# Substitutions in a minibinder against a bacterial DUF3806 protein

The target is a bacterial DUF3806 domain-containing protein.

Target sequence: MADDGFAALRLHSDAEFQSWLARDVEARDELYELIGHELGIGPASLDELEAFLLNRYPGPDDALRLDQRPVTDAAARHTGLVLVLGINGATWDIDLTDTDDAYYRLPVVRLPDGSAECPLSLVTAALDRRTGDYLSGVTGYLIEQHDTAD

Starting minibinder: SLKEVLERFKEVEERIKEGTMTYEEVKREVDEIEKIAKKYPELYRKSKKFIERMKEAVEKGDFGKGGRYYLGQLLSFVNVVVKVLIKREKEQ

The predicted pose of the binder on its target:
């Protein structure tokens, strides 16, 4: 998509994606330091993350500024972590070939049914909607929809 | 026109997220979104996966707040596609 604010966050190769994966703990730790403590791994932790983001950014464009990319990327990592841990079979993935995919070259969480959710786009939507419970609402719904009898 | 499409789809997106529509109204709007998108081959090709996901979400049934947020999220990406295509028309 030629006119999107994610351009600087799109990855260019599998090597970059593997590097992005390898930095996950470090990137999230930097965010937790900024928040002042570690976050939990369940959907409820996303309400605290969302509150932090809403207080920090008036809207999604503010979070997509060049100097804010580390924070926004780390927020997407935590959001995706909640999905990966909450849904059996969910994993990080990336599409480097289909230029018509809205998530082309963005890290996504691939769900067991083959569909993809983009945590970066959830973060920016939460900043646009400003409900305070957007991230936990969407992730909780997705976890529930993919809940098998445990 | 694509501008009219965008205006219609954004109105539906807002109503879905706000919960001002019944389940049957949501189902009807999603079917209409698909019908409209099919009139524009490039729009349909680029948005088909999102529209199919919207239809699947509607068919799974009753939506709380999270379900409405999710359906609205899918439509927002369709609207990104429409915006991109509108911009290309202006530049050509």
């Amino acid at each position: 998509m030629a006119d999107d604010g994610f351009a600087a966050l799109r990855l260019h190769s599998d090597a970059e994606f593997q590097s992005w994966l390898a930095r996950d703990v470090e990137a999230r730790d930097e965010l937790y330091e900024l928040i002042g403590h570690e976050l939990g791994i369940g959907p409820a932790s996303l309400d605290e993350l969302e509150a932090f983001l809403l207080n920090r950014y008036p809207g999604p464009d503010d979070a997509l500024r060049l100097d804010q990319r580390p924070v926004t990327d780390a927020a997407a990592r935590h959001t995706g972590l909640v999905l990966v841990l909450g849904i059996n079979g969910a994993t990080w993935d990336i599409d480097l070939t289909d230029t018509d995919d809205a998530y082309y070259r963005l890290p996504v969480v691939r769900l067991p049914d083959g569909s993809a959710e983009c945590p970066l786009s959830l973060v920016t939507a939460a900043l646009d909607r400003r409900t305070g419970d957007y991230l936990s609402g969407v992730t909780g719904y997705l976890i529930e929809q993919h809940d098998t009898a445990d | 026109s694509l501008k009219e499409v965008l205006e219609r789809f954004k109105e539906v997106e807002e109503r879905i997220k706000e919960g001002t529509m019944t389940y049957e109204e949501v189902k009807r709007e999603v079917d209409e979104i698909e019908k409209i998108a099919k009139k524009y081959p490039e729009l349909y090709r680029k948005s088909k996966k999102f529209i199919e996901r919207m239809k699947e979400a509607v068919e799974k049934g009753d939506f709380g707040k999270g379900g409405r947020y999710y359906l609205g999220q899918l439509l927002s990406f369709v609207n990104v596609v429409v915006k991109v295509l509108i911009k290309r028309e202006k530049e050509q």

Every structure and every effect on binding described here comes from computation, and none from an experiment.

## Helix 4 beside target D133

The first mutant changes the binder's K to F at position 65, in helix 4, and is predicted to be deleterious. K65 lies against target D133 and forms a salt bridge with it. Phenylalanine has no charge to offer that carboxylate, which may explain why the mutant cannot be placed reliably on the target. The starting sequence remains the working design.

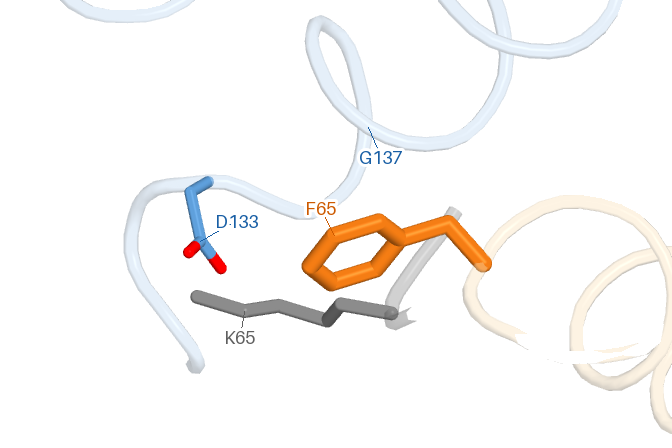
K to F at position 65, overlaid on the earlier pose near target D133 and G137, with the old side chain gray, the new one orange and target residues blue. Dashes in these pictures mark polar contacts in a single prediction; the text follows the consensus of the predictions, so the two can differ.

One turn along the helix, Y to L at position 69 is computed to be unfavorable. Y69 rests against target T131, D133 and Y134 and hydrogen bonds to D133. The leucine mutant has no dependable pose, so I can only infer that it misses the broad ring, the hydroxyl or both.

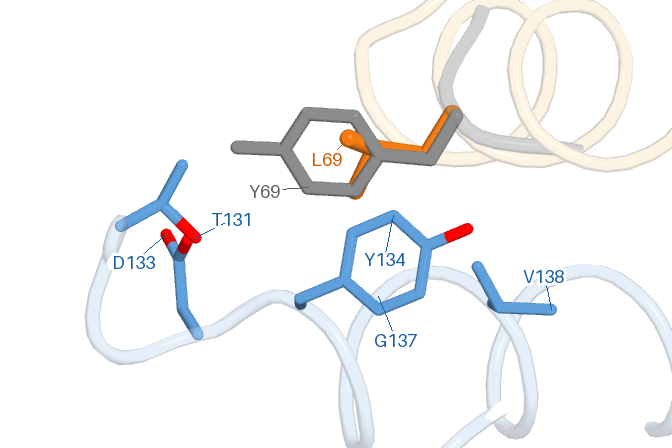
Y to L at position 69, with target T131, D133 and Y134.

Combining K to Q at position 17, K to H at position 46 and Y to L at position 69 is expected to hurt. Replacing K17, in helix 1, removes a positive charge near target R129, but replacing K46, in helix 3, gives up a salt bridge to target D100. The resulting pose is uncertain. L69 is already unfavorable alone, and its companions do not rescue it.

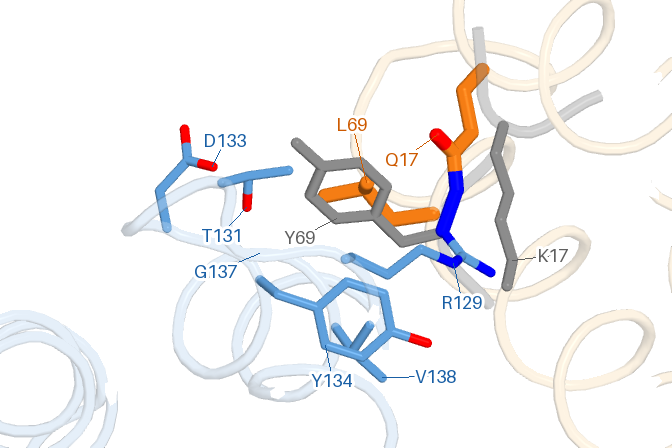
Y to L at position 69 and K to Q at position 17, near target R129, T131, D133 and Y134.

Y to H at position 69 is predicted to be harmful, and the model finds no trustworthy placement for it. Histidine is aromatic and can hydrogen bond, but it is shorter than tyrosine. Together with the leucine result, this suggests that the site needs tyrosine's reach to cover target Y134 while bonding to D133. Y69 stays.

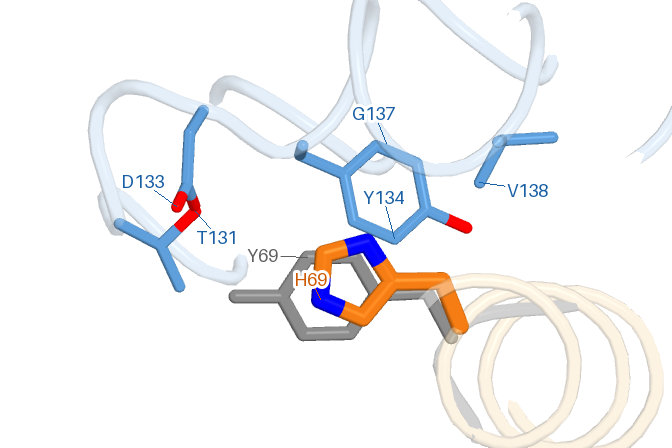
Y to H at position 69, beside target T131, D133 and Y134.

## The middle of helix 4 and neighboring helix 3

A mutant carrying G to I at position 66, Y to F at position 70 and Q to E at position 73 is computed to be unfavorable. In the working design, G66 grazes target G137, V138 and Y141, Y70 hydrogen bonds to target E117, and Q73 sits against target L122. Losing the hydroxyl or putting a charge beside that leucine could be costly, but with an unreliable pose and simultaneous changes, the cause stays open.

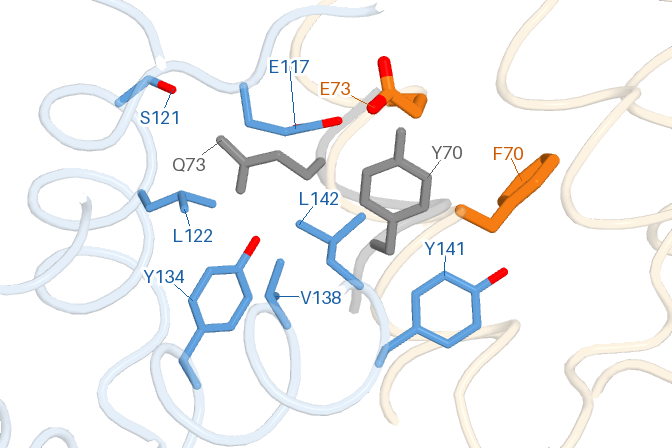
Q to E at position 73 and Y to F at position 70, overlaid on the earlier pose near target E117, L122 and Y141.

Q to F at position 73 is predicted to be strongly beneficial. Glutamine hydrogen bonds to target Y134 and the backbone of S121, whereas phenylalanine settles against target S121, L122 and A125. This patch is largely nonpolar, so burying a ring there probably repays the lost hydrogen bonds. Elsewhere, the backbone of binder Y69 gains a hydrogen bond to target Y134, while K46 loses its packing against target D100 and K87 its salt bridge to target D3. F73 enters the working design.

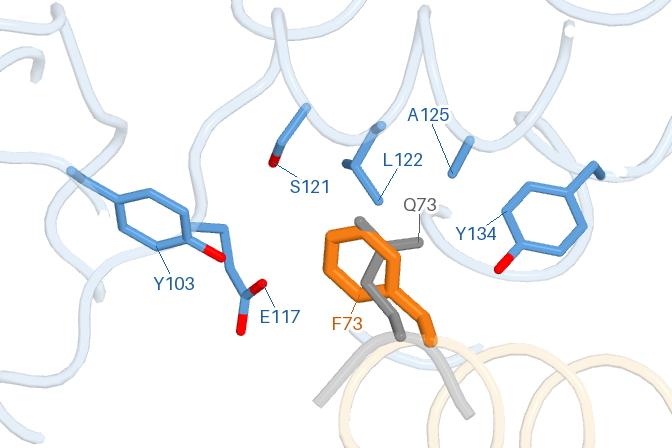
Q to F at position 73, among target S121, L122, A125 and Y134.

Pairing F to M at position 50 with G to S at position 66 is expected to hurt badly. F50, in helix 3, leans on target A102, and G66 only skims target G137 and Y141. The mutant yields no credible pose. A flexible methionine may replace the rigid ring poorly, although the serine could also be responsible. Neither is kept.

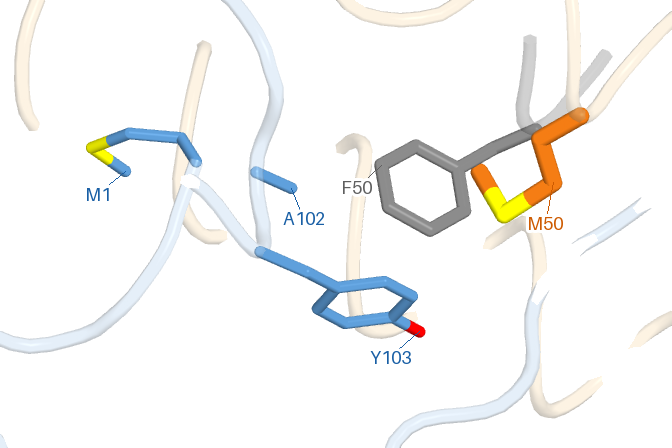
F to M at position 50, overlaid on the earlier pose near target A102 and Y103.

Farther down helix 4, V to K at position 80 is computed to be favorable. Both side chains touch target M1, and the lysine shows no new salt bridge. Binder Y69 meanwhile gains a hydrogen bond to target T131 and loses its backbone bond to target Y134. These contacts do not clearly explain the gain. K80 is carried forward.

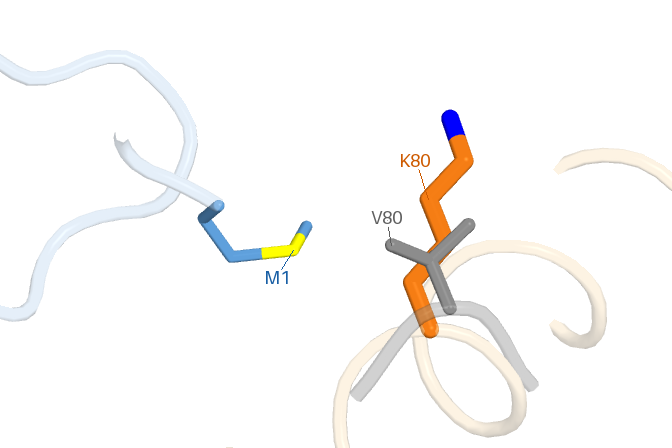
V to K at position 80, next to target M1.

Together, G to Q at position 66, Y to W at position 70 and F to N at position 77 are predicted to be helpful. Q66 lies along target G137, G140 and Y141, a surface that glycine hardly reaches. W70 keeps tyrosine's neighbors but loses the hydrogen bond to target E117. N77 gives up contact with target A102, stays against Y103, and hydrogen bonds to target Y103 and S121.

The pose also shifts, adding a salt bridge from binder E14 to target R129 and restoring the Y69 backbone bond. Better coverage and new polar pairings plausibly contribute, but no single substitution can take the credit. All three join the working design.

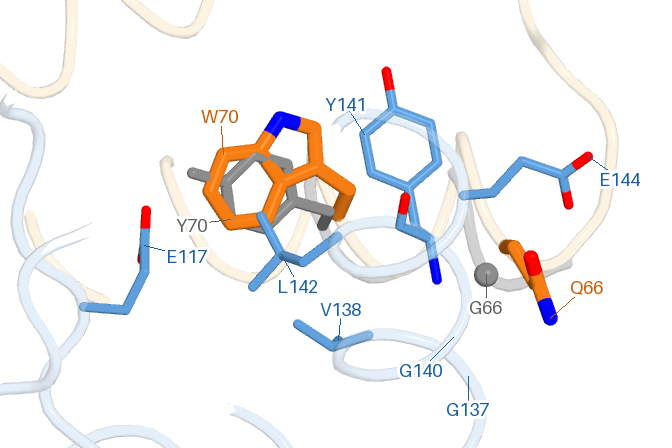
Y to W at position 70 and G to Q at position 66, with target E117, G137, G140 and Y141.

## Helix 3 and the target loop around D100

The combination of F to Y at position 50 and R to M at position 88 is predicted to be strongly deleterious. Y50 meets target A102 and Y103 just as F50 does, and M88, near the end of helix 4, makes fuller contact with target A2 than arginine does. Those local contacts do not account for the drop. The visible losses are farther away, where binder K60 leaves target Q145 and the Y69 backbone bond disappears.

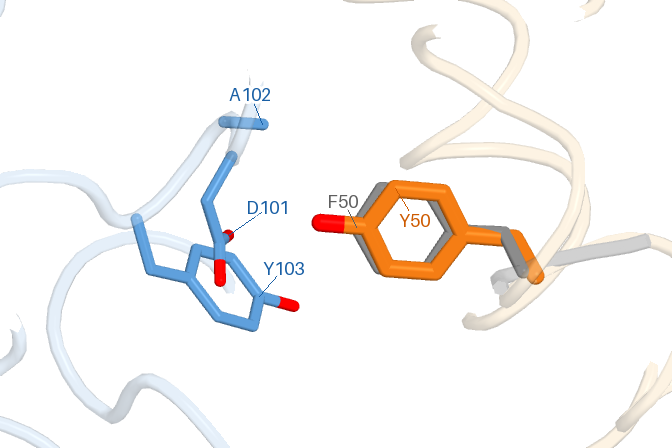
F to Y at position 50, beside target D101, A102 and Y103.

R to V at position 45 is predicted to be neutral. R45 forms a salt bridge with target D100, while valine makes no lasting contact with the target. The bridge seems dispensable, as exposed ion pairs often are, though the mutant adopts a different pose, which clouds the comparison. The working design keeps R45.

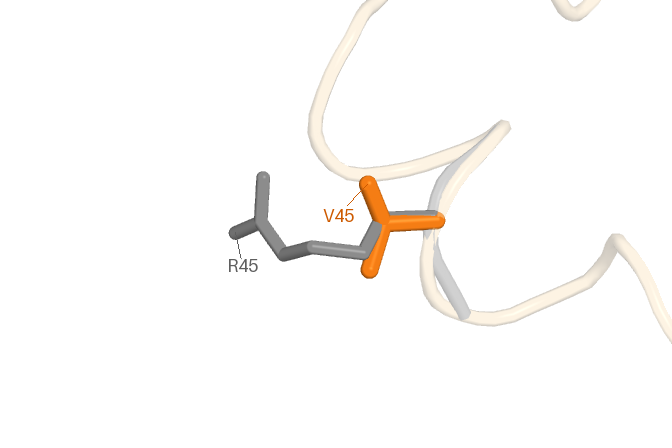
R to V at position 45, with the old binder overlaid on the new pose and no target residue near enough to draw.

With R to H at position 45 and V to I at position 84, the result is computed to be highly unfavorable. H45 trades the salt bridge to target D100 for a hydrogen bond. In helix 4, I84 reaches target M1 and D3 as well as valine's partner D4. Binder K80 gains a hydrogen bond to target T124, but N77 loses its packing against target Y103 and the Y69 backbone bond is lost. The larger isoleucine may unseat the helix, though it is not tested alone.

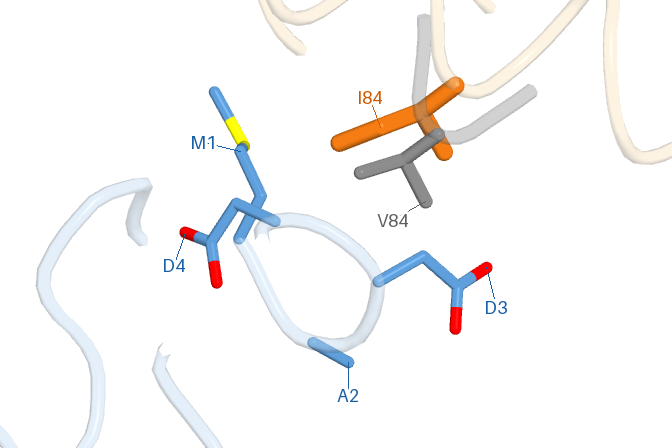
V to I at position 84, near target M1, A2, D3 and D4.

## Helices 1 and 4 facing target R129 and Y141

E to L at position 14 plus Q to F at position 66 is expected to hurt severely. The first removes the salt bridge to target R129, and the second puts a rigid ring where glutamine follows target G137, G140 and Y141. Lost charge pairing and a poor fit are both plausible, but there is no reliable pose to distinguish them.

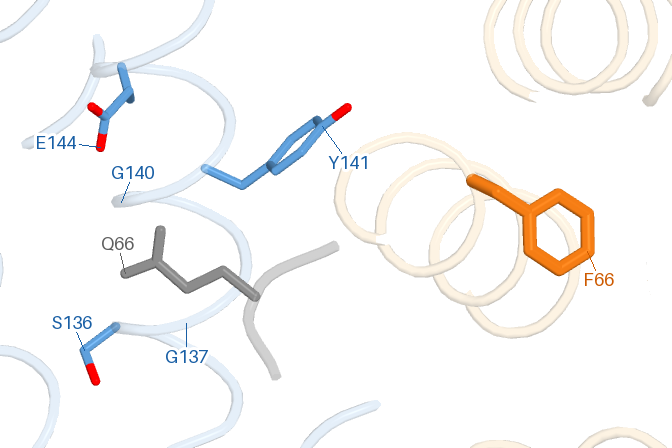
Q to F at position 66, overlaid on the earlier pose near target G137, G140 and Y141.

Changing K to V at position 17 and W to Y at position 70 is predicted to be beneficial. V17 still touches target R129, now without a like charge, and contacts target Y134 in place of T131. Y70 recovers the hydrogen bond to target E117 and stays against target Y141 and L142. Less repulsion and the restored bond could each contribute, even though binder K60 loses its packing against target Q145. This mutant becomes the working design.

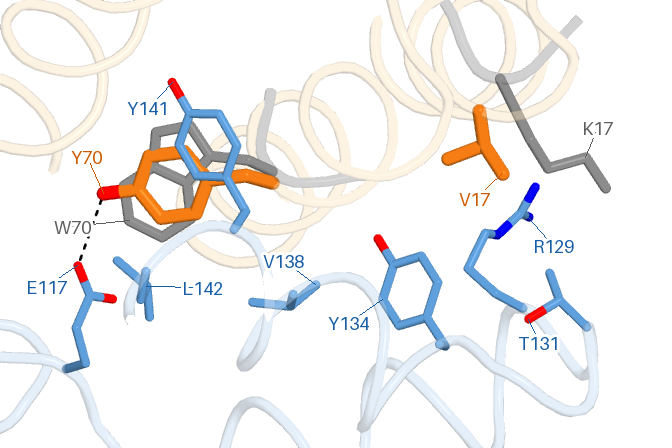
W to Y at position 70 and K to V at position 17, with target E117, R129, Y134 and Y141.

## The rim and center of the interface

R to Q at position 45 is predicted to be harmless, with no real gain. Glutamine stays against target D100 without forming a salt bridge. As with valine, the implication is that a positive charge matters little here. The working design is unchanged.

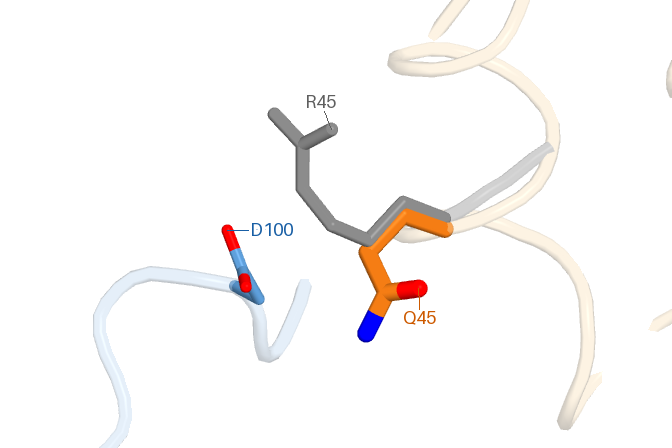
R to Q at position 45, next to target D100.

A mutant with R to W at position 53, K to E at position 65 and Y to A at position 70 is computed to be very unfavorable, and its placement is uncertain. R53 only brushes target A116, so it has little contact to lose. However, E65 puts an acid where lysine pairs with target D133, and A70 removes both the bond to target E117 and the ring against target Y141 and L142. I suspect those two, without ruling out tryptophan's bulk.

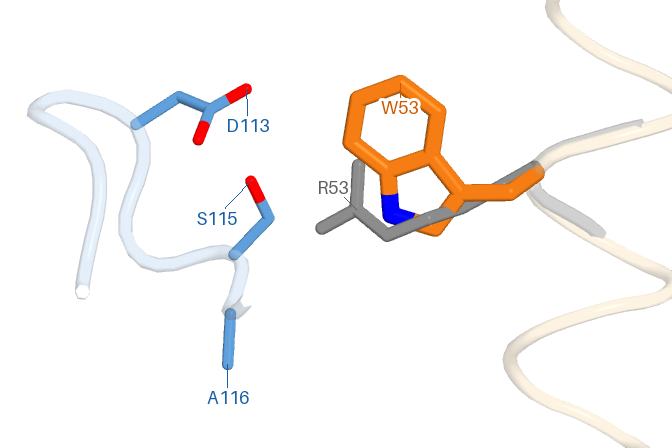
R to W at position 53, overlaid on the earlier pose near target D113, S115 and A116.

Introducing G to A at position 67, F to Q at position 73 and K to V at position 80 is predicted to be very harmful. In the working design, F73 now contacts target S121, L122, A125, Y134 and V138. Glutamine hydrogen bonds there but keeps only the packing with L122. K80 now lies against target F6 and hydrogen bonds to target S121 and T124, whereas valine scarcely reaches target A102.

A67 gains contact with target Y141, but the Y69 backbone bond and the Y70 bond to target E117 both go. The drop agrees with the earlier single substitutions at 73 and 80, and it says little about alanine.

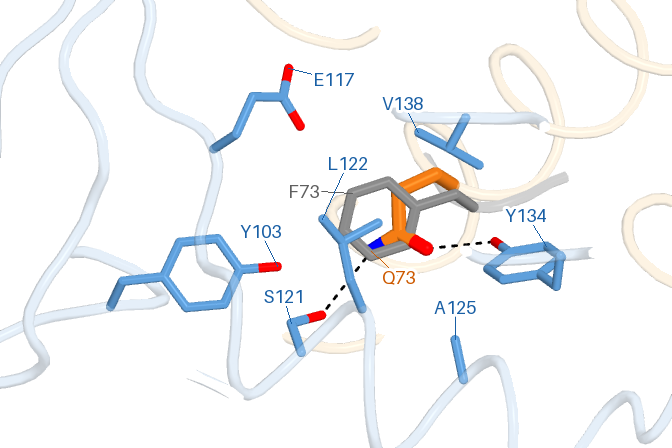
F to Q at position 73, among target S121, L122, A125, Y134 and V138.

R to N at position 53 together with D to L at position 62 is predicted to be neutral. N53 loses arginine's faint contact with target A116, and L62, in a binder loop, touches target Y141 as aspartate does. Binder K10 gains a salt bridge to target D128 while R88 leaves target A2. Both substituted sites appear tolerant, unless their effects cancel, and neither change is kept.

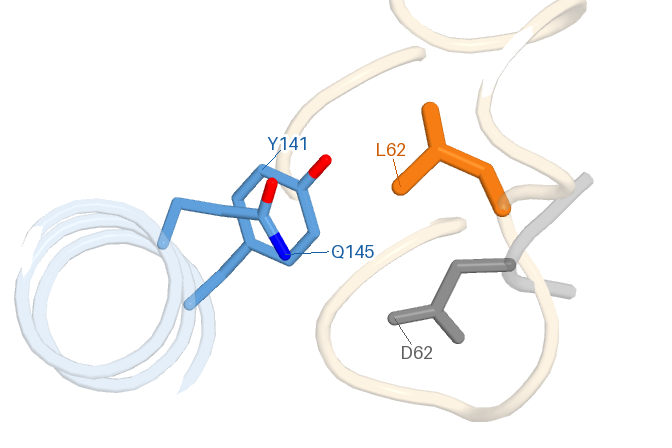
D to L at position 62, beside target Y141 and Q145.

## The whole interface

The best design overall carries V17, Q66, F73, N77 and K80, a combination computed to be far more favorable than the start.

Its sequence: SLKEVLERFKEVEERIVEGTMTYEEVKREVDEIEKIAKKYPELYRKSKKFIERMKEAVEKGDFGKQGRYYLGFLLSNVNKVVKVLIKREKEQ

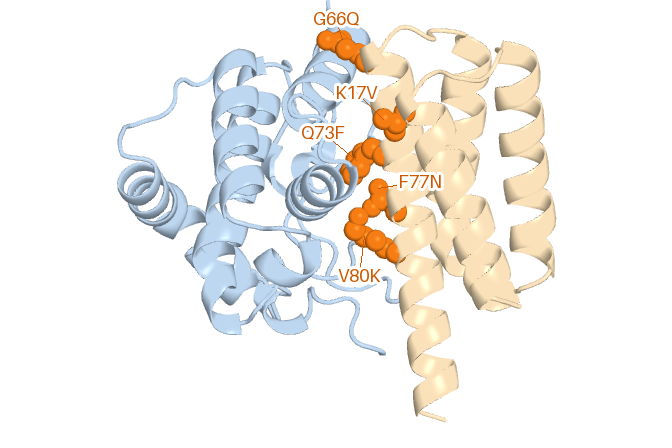
The final complex, with the target pale blue, the binder pale orange and side chains that differ from the start as orange spheres.

The predictions favor an interface carried by binder helix 4. The clearest preferences, each isolated by a single substitution, are phenylalanine at 73 over target L122 and A125, tyrosine at 69 beside target D133 and Y134, lysine at 65 opposite target D133, and lysine at 80, which ends up near target S121 and T124.

With less certainty, since the evidence comes from combined substitutions, they favor glutamine at 66 along target G137 and G140, tyrosine at 70 bonding to target E117, a small hydrogen-bonding residue at 77 near target Y103, an uncharged one at 17 beside target R129, and phenylalanine at 50. Positions 45, 53 and 62 accept some variation.

They disfavor glutamine in place of the ring at 73, shorter replacements for Y69 and loss of the positive charge at 65. Adding hydrophobic contact with the target's N terminus from position 84 or 88 also deserves caution, as it appears only in mutants predicted to bind much more weakly.